# Nanobody binding to a DUF2249 domain-containing protein from Terasakiella

This site on the Terasakiella DUF2249 domain-containing protein poses a problem of mixed chemistry. Methionines and aromatic rings lie among amides and acids, across helix and strand, so a binder must cover nonpolar surface without leaving polar groups buried and unpaired. All structures and binding outcomes here are computed, not measured.

Target sequence: MMSLYNENGPCDGKIPNDWNLPELSDLIKITSNCVQIDLRHQSAPTPLVATLKILDQLNSDQYFEGYYPKMPMHLFSHLQEEAWAWDVVEQNDQGIRLRIYREGHKP

Starting nanobody: QVQLVETGGGLVQPGGSLRLSCTASGFTISSYYATWYRQAPGKQRELVAVISPDGSITNYTDSVRGRFTISRDNTKNMVYLQMNSLKPEDTAVYYCNVNNRSSWGQGTQVTVSS

Modelled complex:
Amino acid sequence: MMSLYNENGPCDGKIPNDWNLPELSDLIKITSNCVQIDLRHQSAPTPLVATLKILDQLNSDQYFEGYYPKMPMHLFSHLQEEAWAWDVVEQNDQGIRLRIYREGHKP
Amino acid sequence: QVQLVETGGGLVQPGGSLRLSCTASGFTISSYYATWYRQAPGKQRELVAVISPDGSITNYTDSVRGRFTISRDNTKNMVYLQMNSLKPEDTAVYYCNVNNRSSWGQGTQVTVSS
Repeated sequence: MMSLYNENGPCDGKIPNDWNLPELSDLIKITSNCVQIDLRHQSAPTPLVATLKILDQLNSDQYFEGYYPKMPMHLFSHLQEEAWAWDVVEQNDQGIRLRIYREGHKP
Repeated sequence: QVQLVETGGGLVQPGGSLRLSCTASGFTISSYYATWYRQAPGKQRELVAVISPDGSITNYTDSVRGRFTISRDNTKNMVYLQMNSLKPEDTAVYYCNVNNRSSWGQGTQVTVSS
């Protein structure tokens, strides 16, 4: 019998204090001014936490693209509170690719 | 002047329904994902629903799924939130927004009396 708690995890939209970004450094690609990461194979809360930590480290001329297994509903509240804008670049049965950039600086 | 104005809030009994409207002016909303957020007293603003530019894709926070429906009429530059089976915990100020904008309008108050 599958546990619903294991399936959902403690996904409350908050960043754990002990999160360490270097554990994902091999997944980060930088092409021109785009910082990219494929988070489709990561479990909660990693897609949210990794996204927010990368955004916090972006240079002023950089933007972010993340690939997620489904629309990351918990992420959007954080994005709009921090003046981040977003676009859906690709959405299909393999996942969703979001482009995230500072408001007013659409790449 | 770019504006998003929320209307349609009010006082309603548990189990009741309300339809919120969001009127965009100063820009064409059809190019954007549209969103509804809500903020209860003392709580952080939370995303409630999102809809794609052509209306083909919607998503909802778990607490409202099956009860709330986001929709849009791009010919009228409007976004809607149909709220059914309302509960006291739905009491909040409701705000609409779009994916490229972080500023907020005044919102519309929804109060579900217990």

Numbering is sequential along each chain and follows no antibody scheme. Residues belong to the binder unless marked as the target's.

At the start, Y33 and T35 in CDR1 rest against target W86, whose backbone pairs with that of N99 in CDR3. Framework residues Y37, L47 and W104 cover the target's helical M73, F76, S77 and Q80. Each step is compared with the parent sequence, meaning the best design so far.

Step 1. Y33→F with S102→G is predicted to weaken binding greatly. In the parent sequence, Y33 lies against target W86 and V88, while S102 in CDR3 touches target A83 and hydrogen-bonds to target E103. Both mutations remove a hydroxyl, and glycine may also loosen the loop. The variant cannot be placed reliably, so neither change can be singled out. Both are dropped.

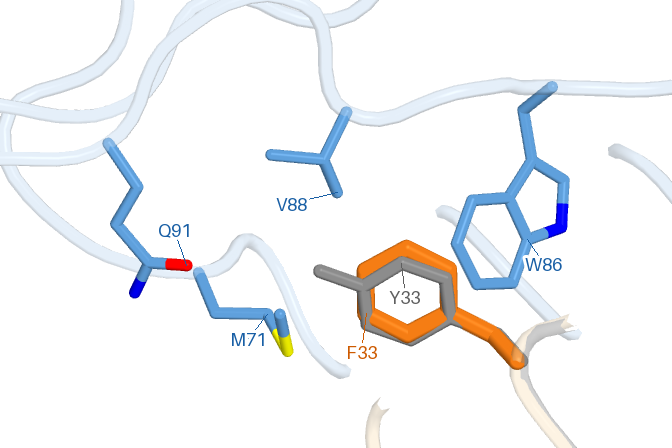
Y33→F laid onto the earlier pose near target M71, W86, V88 and Q91, with the old side chain gray, the new one orange and target residues blue. Only one of the repeated predictions is pictured each time, with dashes for its possible hydrogen bonds; the text follows the consensus of the predictions, so the two can differ.

Step 2. With N97→D, N99→T and S102→K, all in CDR3, predicted affinity falls sharply. N97 only grazes target Q80, but N99 hydrogen-bonds to the target's W86 backbone and D87. Branched threonine may fail to reproduce those bonds, and lysine removes the serine hydroxyl that meets target E103. No dependable pose confirms either idea, and the starting design stays.

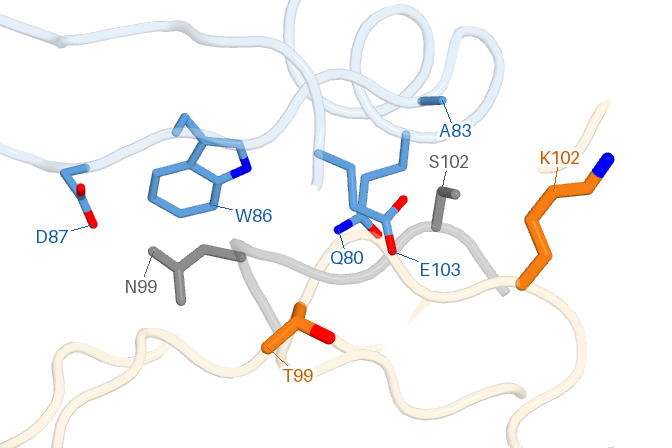
N99→T and S102→K laid onto the earlier pose, with target Q80, A83, W86, D87 and E103.

Step 3. A34→M is predicted to strengthen binding. Neither residue at this CDR1 position keeps contact with the target. Elsewhere, S102 trades its packing against target A83 for a hydrogen bond to the target Q80 backbone. Position 34 usually faces a nanobody's core, so methionine may help indirectly by filling space beneath the loops. M34 joins the parent sequence.

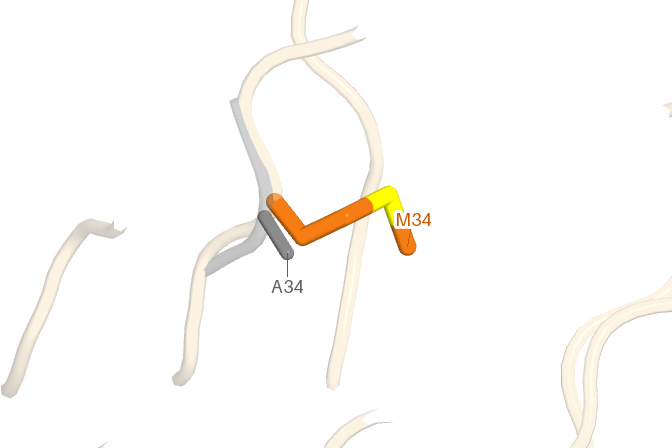
A34→M, with no target residue close enough to draw.

Step 4. The combination N59→G, V98→S and R101→Q ranks lower. N59 in CDR2 lies against target M71 and M73, whereas glycine only brushes the latter, and V50 also loses its contact there. Positions 98 and 101 keep their backbone bonds to target Q80, but Q101 lacks arginine's packing against target E103. S102 reverts to its starting contacts. Poorer cover of the methionines is one plausible cause, and the set is discarded.

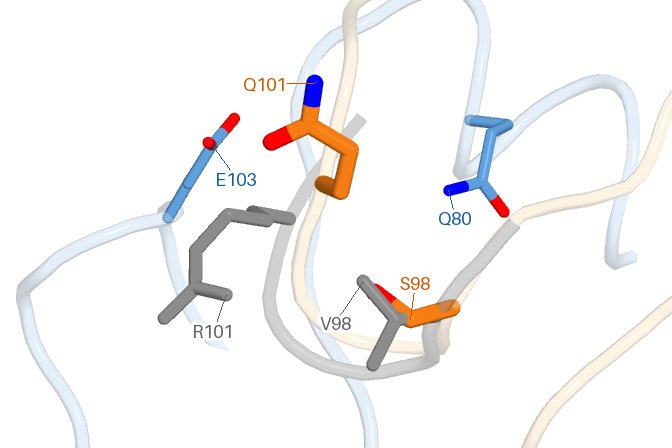
R101→Q and V98→S beside target Q80 and E103.

Step 5. Y33→I and S102→L are predicted to destabilize the complex severely. Isoleucine replaces the flat ring beside target W86 and V88 with a branched chain, and leucine's side chain cannot hydrogen-bond to target E103. Either loss could matter, but the variant has no trustworthy pose to examine. Neither mutation is kept.

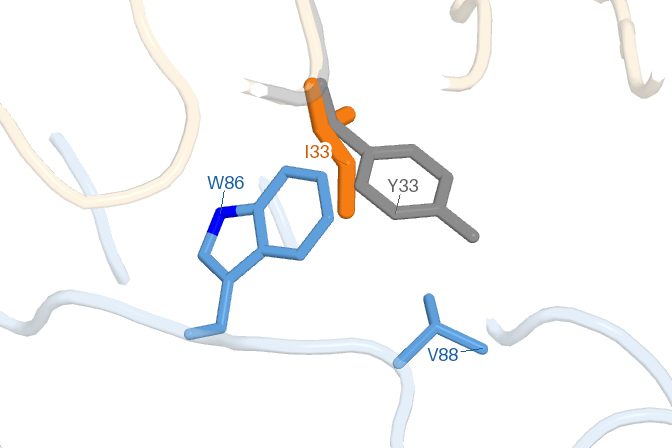
Y33→I laid onto the earlier pose, beside target W86 and V88.

Step 6. Together, Y33→V, I57→M and S102→T rank far lower. Valine offers less surface to target W86 and V88, flexible methionine replaces the CDR2 isoleucine that rests on target Q91, and threonine adds a methyl beside the hydroxyl at 102. The binding geometry is too uncertain to apportion blame, and the parent sequence stands.

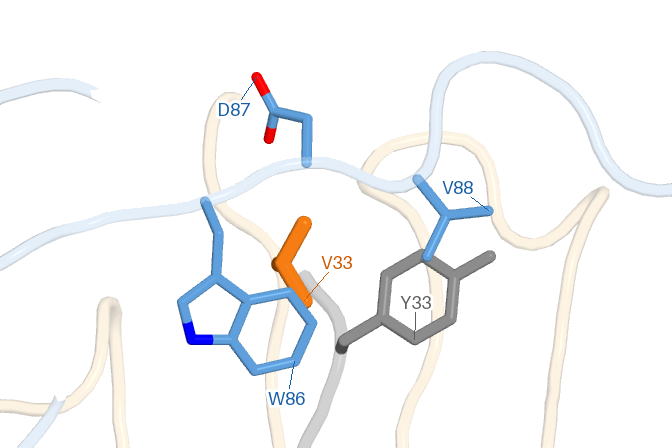
Y33→V with target W86, D87 and V88.

Step 7. Y33→V, N100→I and S102→H are predicted to be harmful as a group. V33 only skims target W86, D87 and V88, and H102 loses serine's hydrogen bonds to target Q80 and E103. Position 100 stays marginal. CDR2 gains packing against target V88 and hydrogen bonds to target Q91, but packing against target M73 and S77 recedes. The gains apparently do not cover the losses, and the variant is set aside.

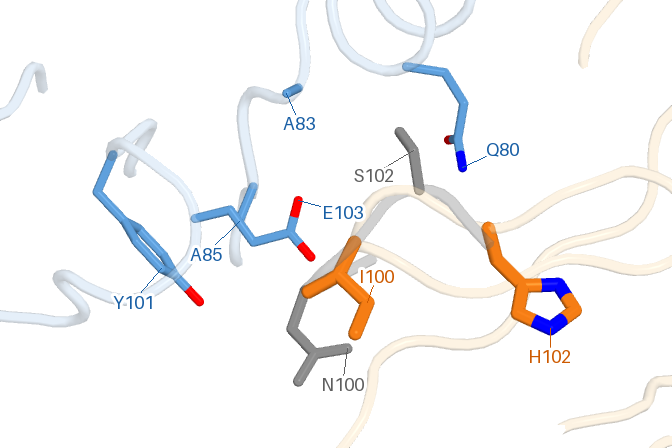
S102→H and N100→I among target Q80, A83, A85, Y101 and E103.

Step 8. With Y33→H and S102→R, predicted affinity rises. Histidine keeps a flat ring against target W86 and V88, reaches target D87 and hydrogen-bonds to the target V88 backbone. Arginine gives up serine's hydrogen bonds and lies along target Q80 and A83. V50, I57 and T58 gain contacts with target W86, V88 and Q91 respectively, while some packing against target M73 and S77 is lost. A polar ring plausibly suits the strand, though its effect is not isolated. Both mutations are carried forward.

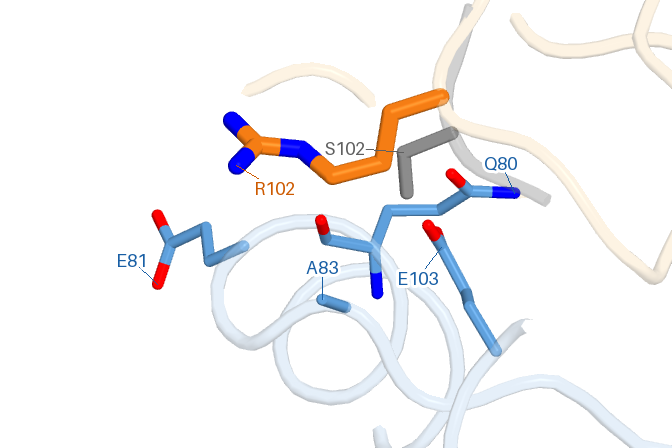
S102→R near target Q80, E81, A83 and E103.

Step 9. I57→T is predicted to be harmless, ranking about the same. The smaller threonine still meets target Q91 but no longer target V88. The hydrogen bonds from H33 to target V88 and from T58 to target Q91 disappear, while V50 and R101 gain packing against target M73 and E103. These exchanges seem to balance, and the parent sequence keeps I57.

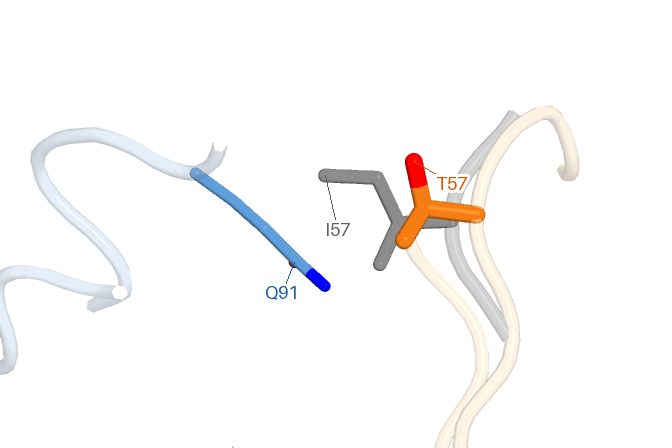
I57→T beside target Q91, with the old binder laid onto the new pose.

Step 10. N99→D alone is predicted to weaken binding drastically. Asparagine hydrogen-bonds to the target's W86 backbone and D87. Aspartate has nearly the same shape, but its charged side chain cannot donate a hydrogen bond and would sit beside another acid. Lost donation and repulsion are likely explanations, although no reliable complex emerges to show them. N99 stays.

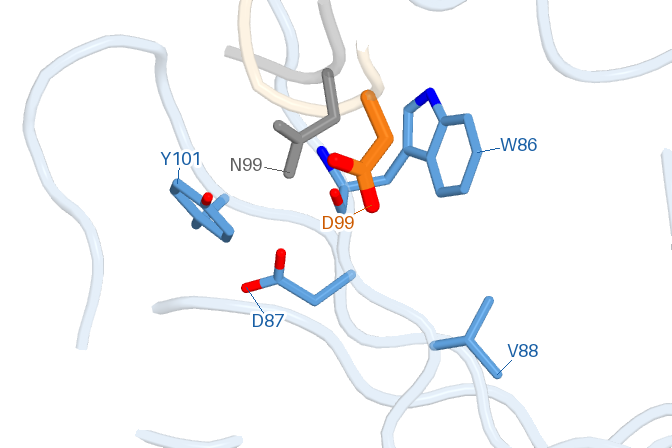
N99→D with target W86, D87, V88 and Y101.

Step 11. T58→L with N99→Q is predicted to destabilize the complex. Glutamine retains the amide and its bonds to target W86 and D87, but the backbone-to-backbone pairing is lost, perhaps because the longer side chain displaces the loop. L58 loses the backbone bond to target Q91, and H33 and T35 lose strand contacts. New bonds from N100 and R101 to target W86 and Q80 appear not to compensate. The pair is dropped.

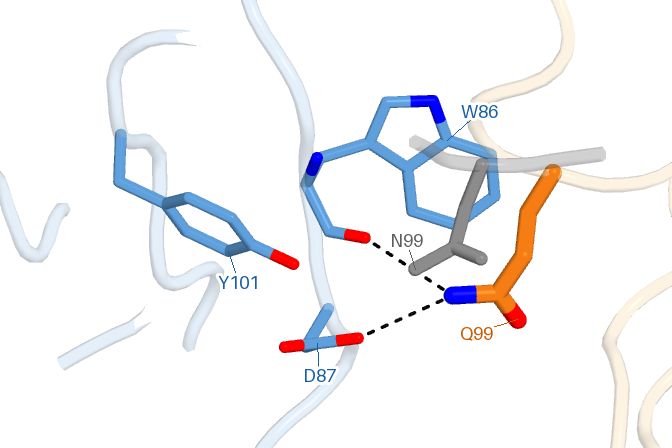
N99→Q with target W86, D87 and Y101.

Step 12. I57→T, N97→L and R102→S together are predicted to stabilize the complex. The restored serine keeps the packing against target Q80 and A83, and adds backbone bonds to target Q80 and E103 and a side-chain bond to the latter. T57 only grazes target Q91, and L97, like asparagine before it, scarcely meets target Q80. H33 and Y37 lose hydrogen bonds to target V88 and Q80. Since I57→T alone is neutral, the gain probably involves S102, L97 or both. All three enter the parent sequence.

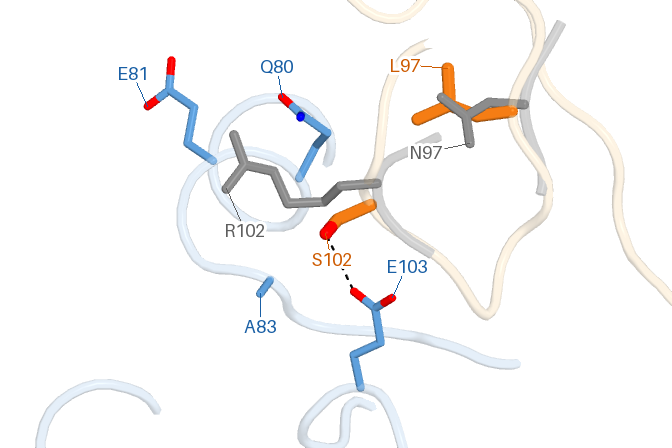
R102→S and N97→L near target Q80, E81, A83 and E103.

Step 13. After S102→N, predicted affinity falls. Asparagine preserves the packing and the bonds to target E103, and adds a bond to the target W84 backbone. However, its own backbone bond to target Q80 goes, as does that of framework R45 to target S77. The amide may shift how the binder sits, so that a new hydrogen bond comes at a net cost. S102 is retained.

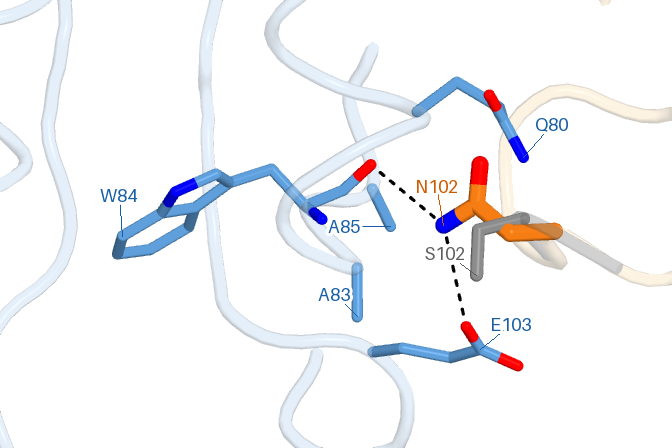
S102→N among target Q80, A83, W84, A85 and E103.

Step 14. V50→I, N99→Y and N100→E are predicted to be very harmful in combination. Isoleucine enlarges a CDR2 residue already touching target M73, tyrosine replaces the amide bonded to target W86 and D87, and glutamate brings negative charge near target E103. Step 10 makes the loss of N99 the leading suspect, but the variant finds no convincing placement to test this. None is kept.

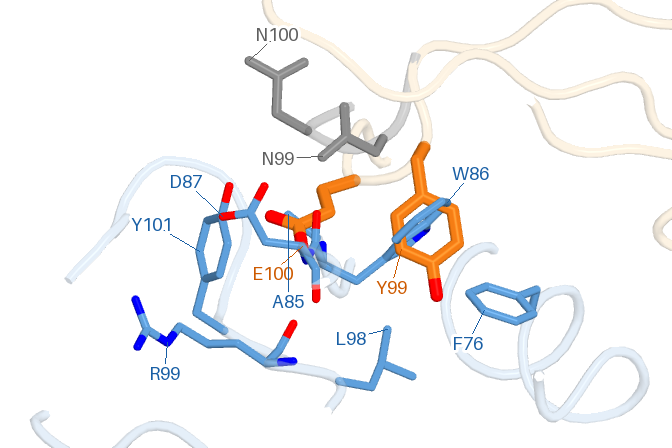
N99→Y and N100→E laid onto the earlier pose, with target residues including F76, A85, W86, D87 and Y101.

Step 15. The variant with T57→H, L97→Y and R101→N ranks much lower. The original residues make only glancing contact with target Q91, Q80 and E103 respectively, and the new pose is unresolved, so contacts do not explain the result. The larger rings might crowd their neighbours. The parent sequence is unchanged.

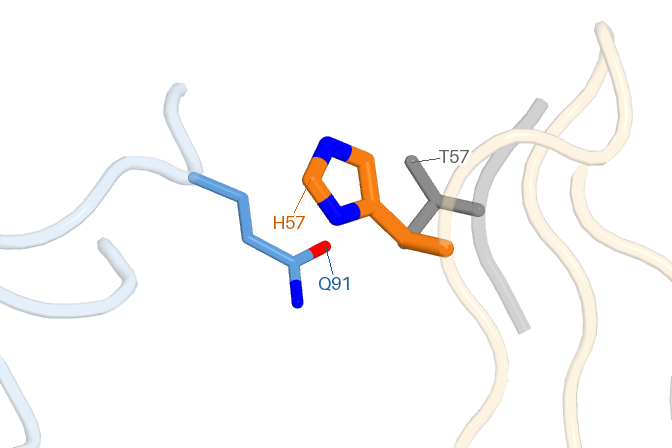
T57→H beside target Q91.

Step 16. With N59→T and R101→I, predicted affinity falls steeply. Threonine keeps the contact with target M71 and adds target M73, position 101 remains peripheral, and S102 loses its packing against target A83. These small shifts hardly account for so large a fall. Losing arginine's positive charge near target E103 may contribute, which would also fit steps 4 and 15. Both mutations are dropped.

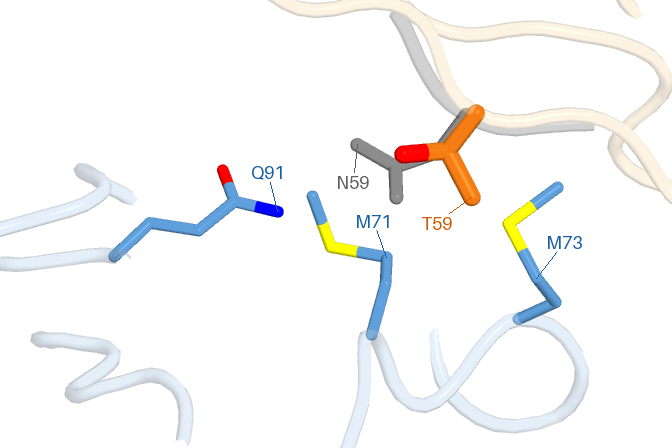
N59→T with target M71, M73 and Q91.

The best design overall comes from step 12 and carries Y33→H, A34→M, I57→T and N97→L. It ranks far higher than the start, and its interface is predicted with confidence.

Final sequence: QVQLVETGGGLVQPGGSLRLSCTASGFTISSYHMTWYRQAPGKQRELVAVISPDGSTTNYTDSVRGRFTISRDNTKNMVYLQMNSLKPEDTAVYYCLVNNRSSWGQGTQVTVSS

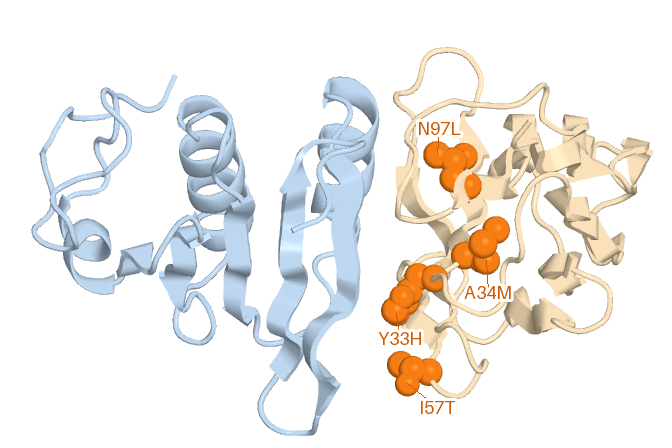
The whole final complex, with the target pale blue, the binder pale orange and side chains that differ from the start as orange spheres.

Against this target, the predictions favor a short, neutral amide at 99, where asparagine pairs with target W86 and bonds to target D87. They favor a flat ring at 33 against target W86 and V88, histidine in the best design, and a small hydroxyl-bearing serine at 102 beside target Q80, A83 and E103, although arginine is accommodated there alongside H33. Y37, R45, L47, V50 and W104 hold the helical surface, with N59 covering target M71. Methionine at 34 is predicted to help without touching the target, and position 57 accepts isoleucine or threonine.

The clearest things to avoid are an acid at 99 and asparagine at 102. Other replacements of N99, aliphatic residues at 33 and removal of R101 are also disfavored, though that evidence comes only from combined mutations.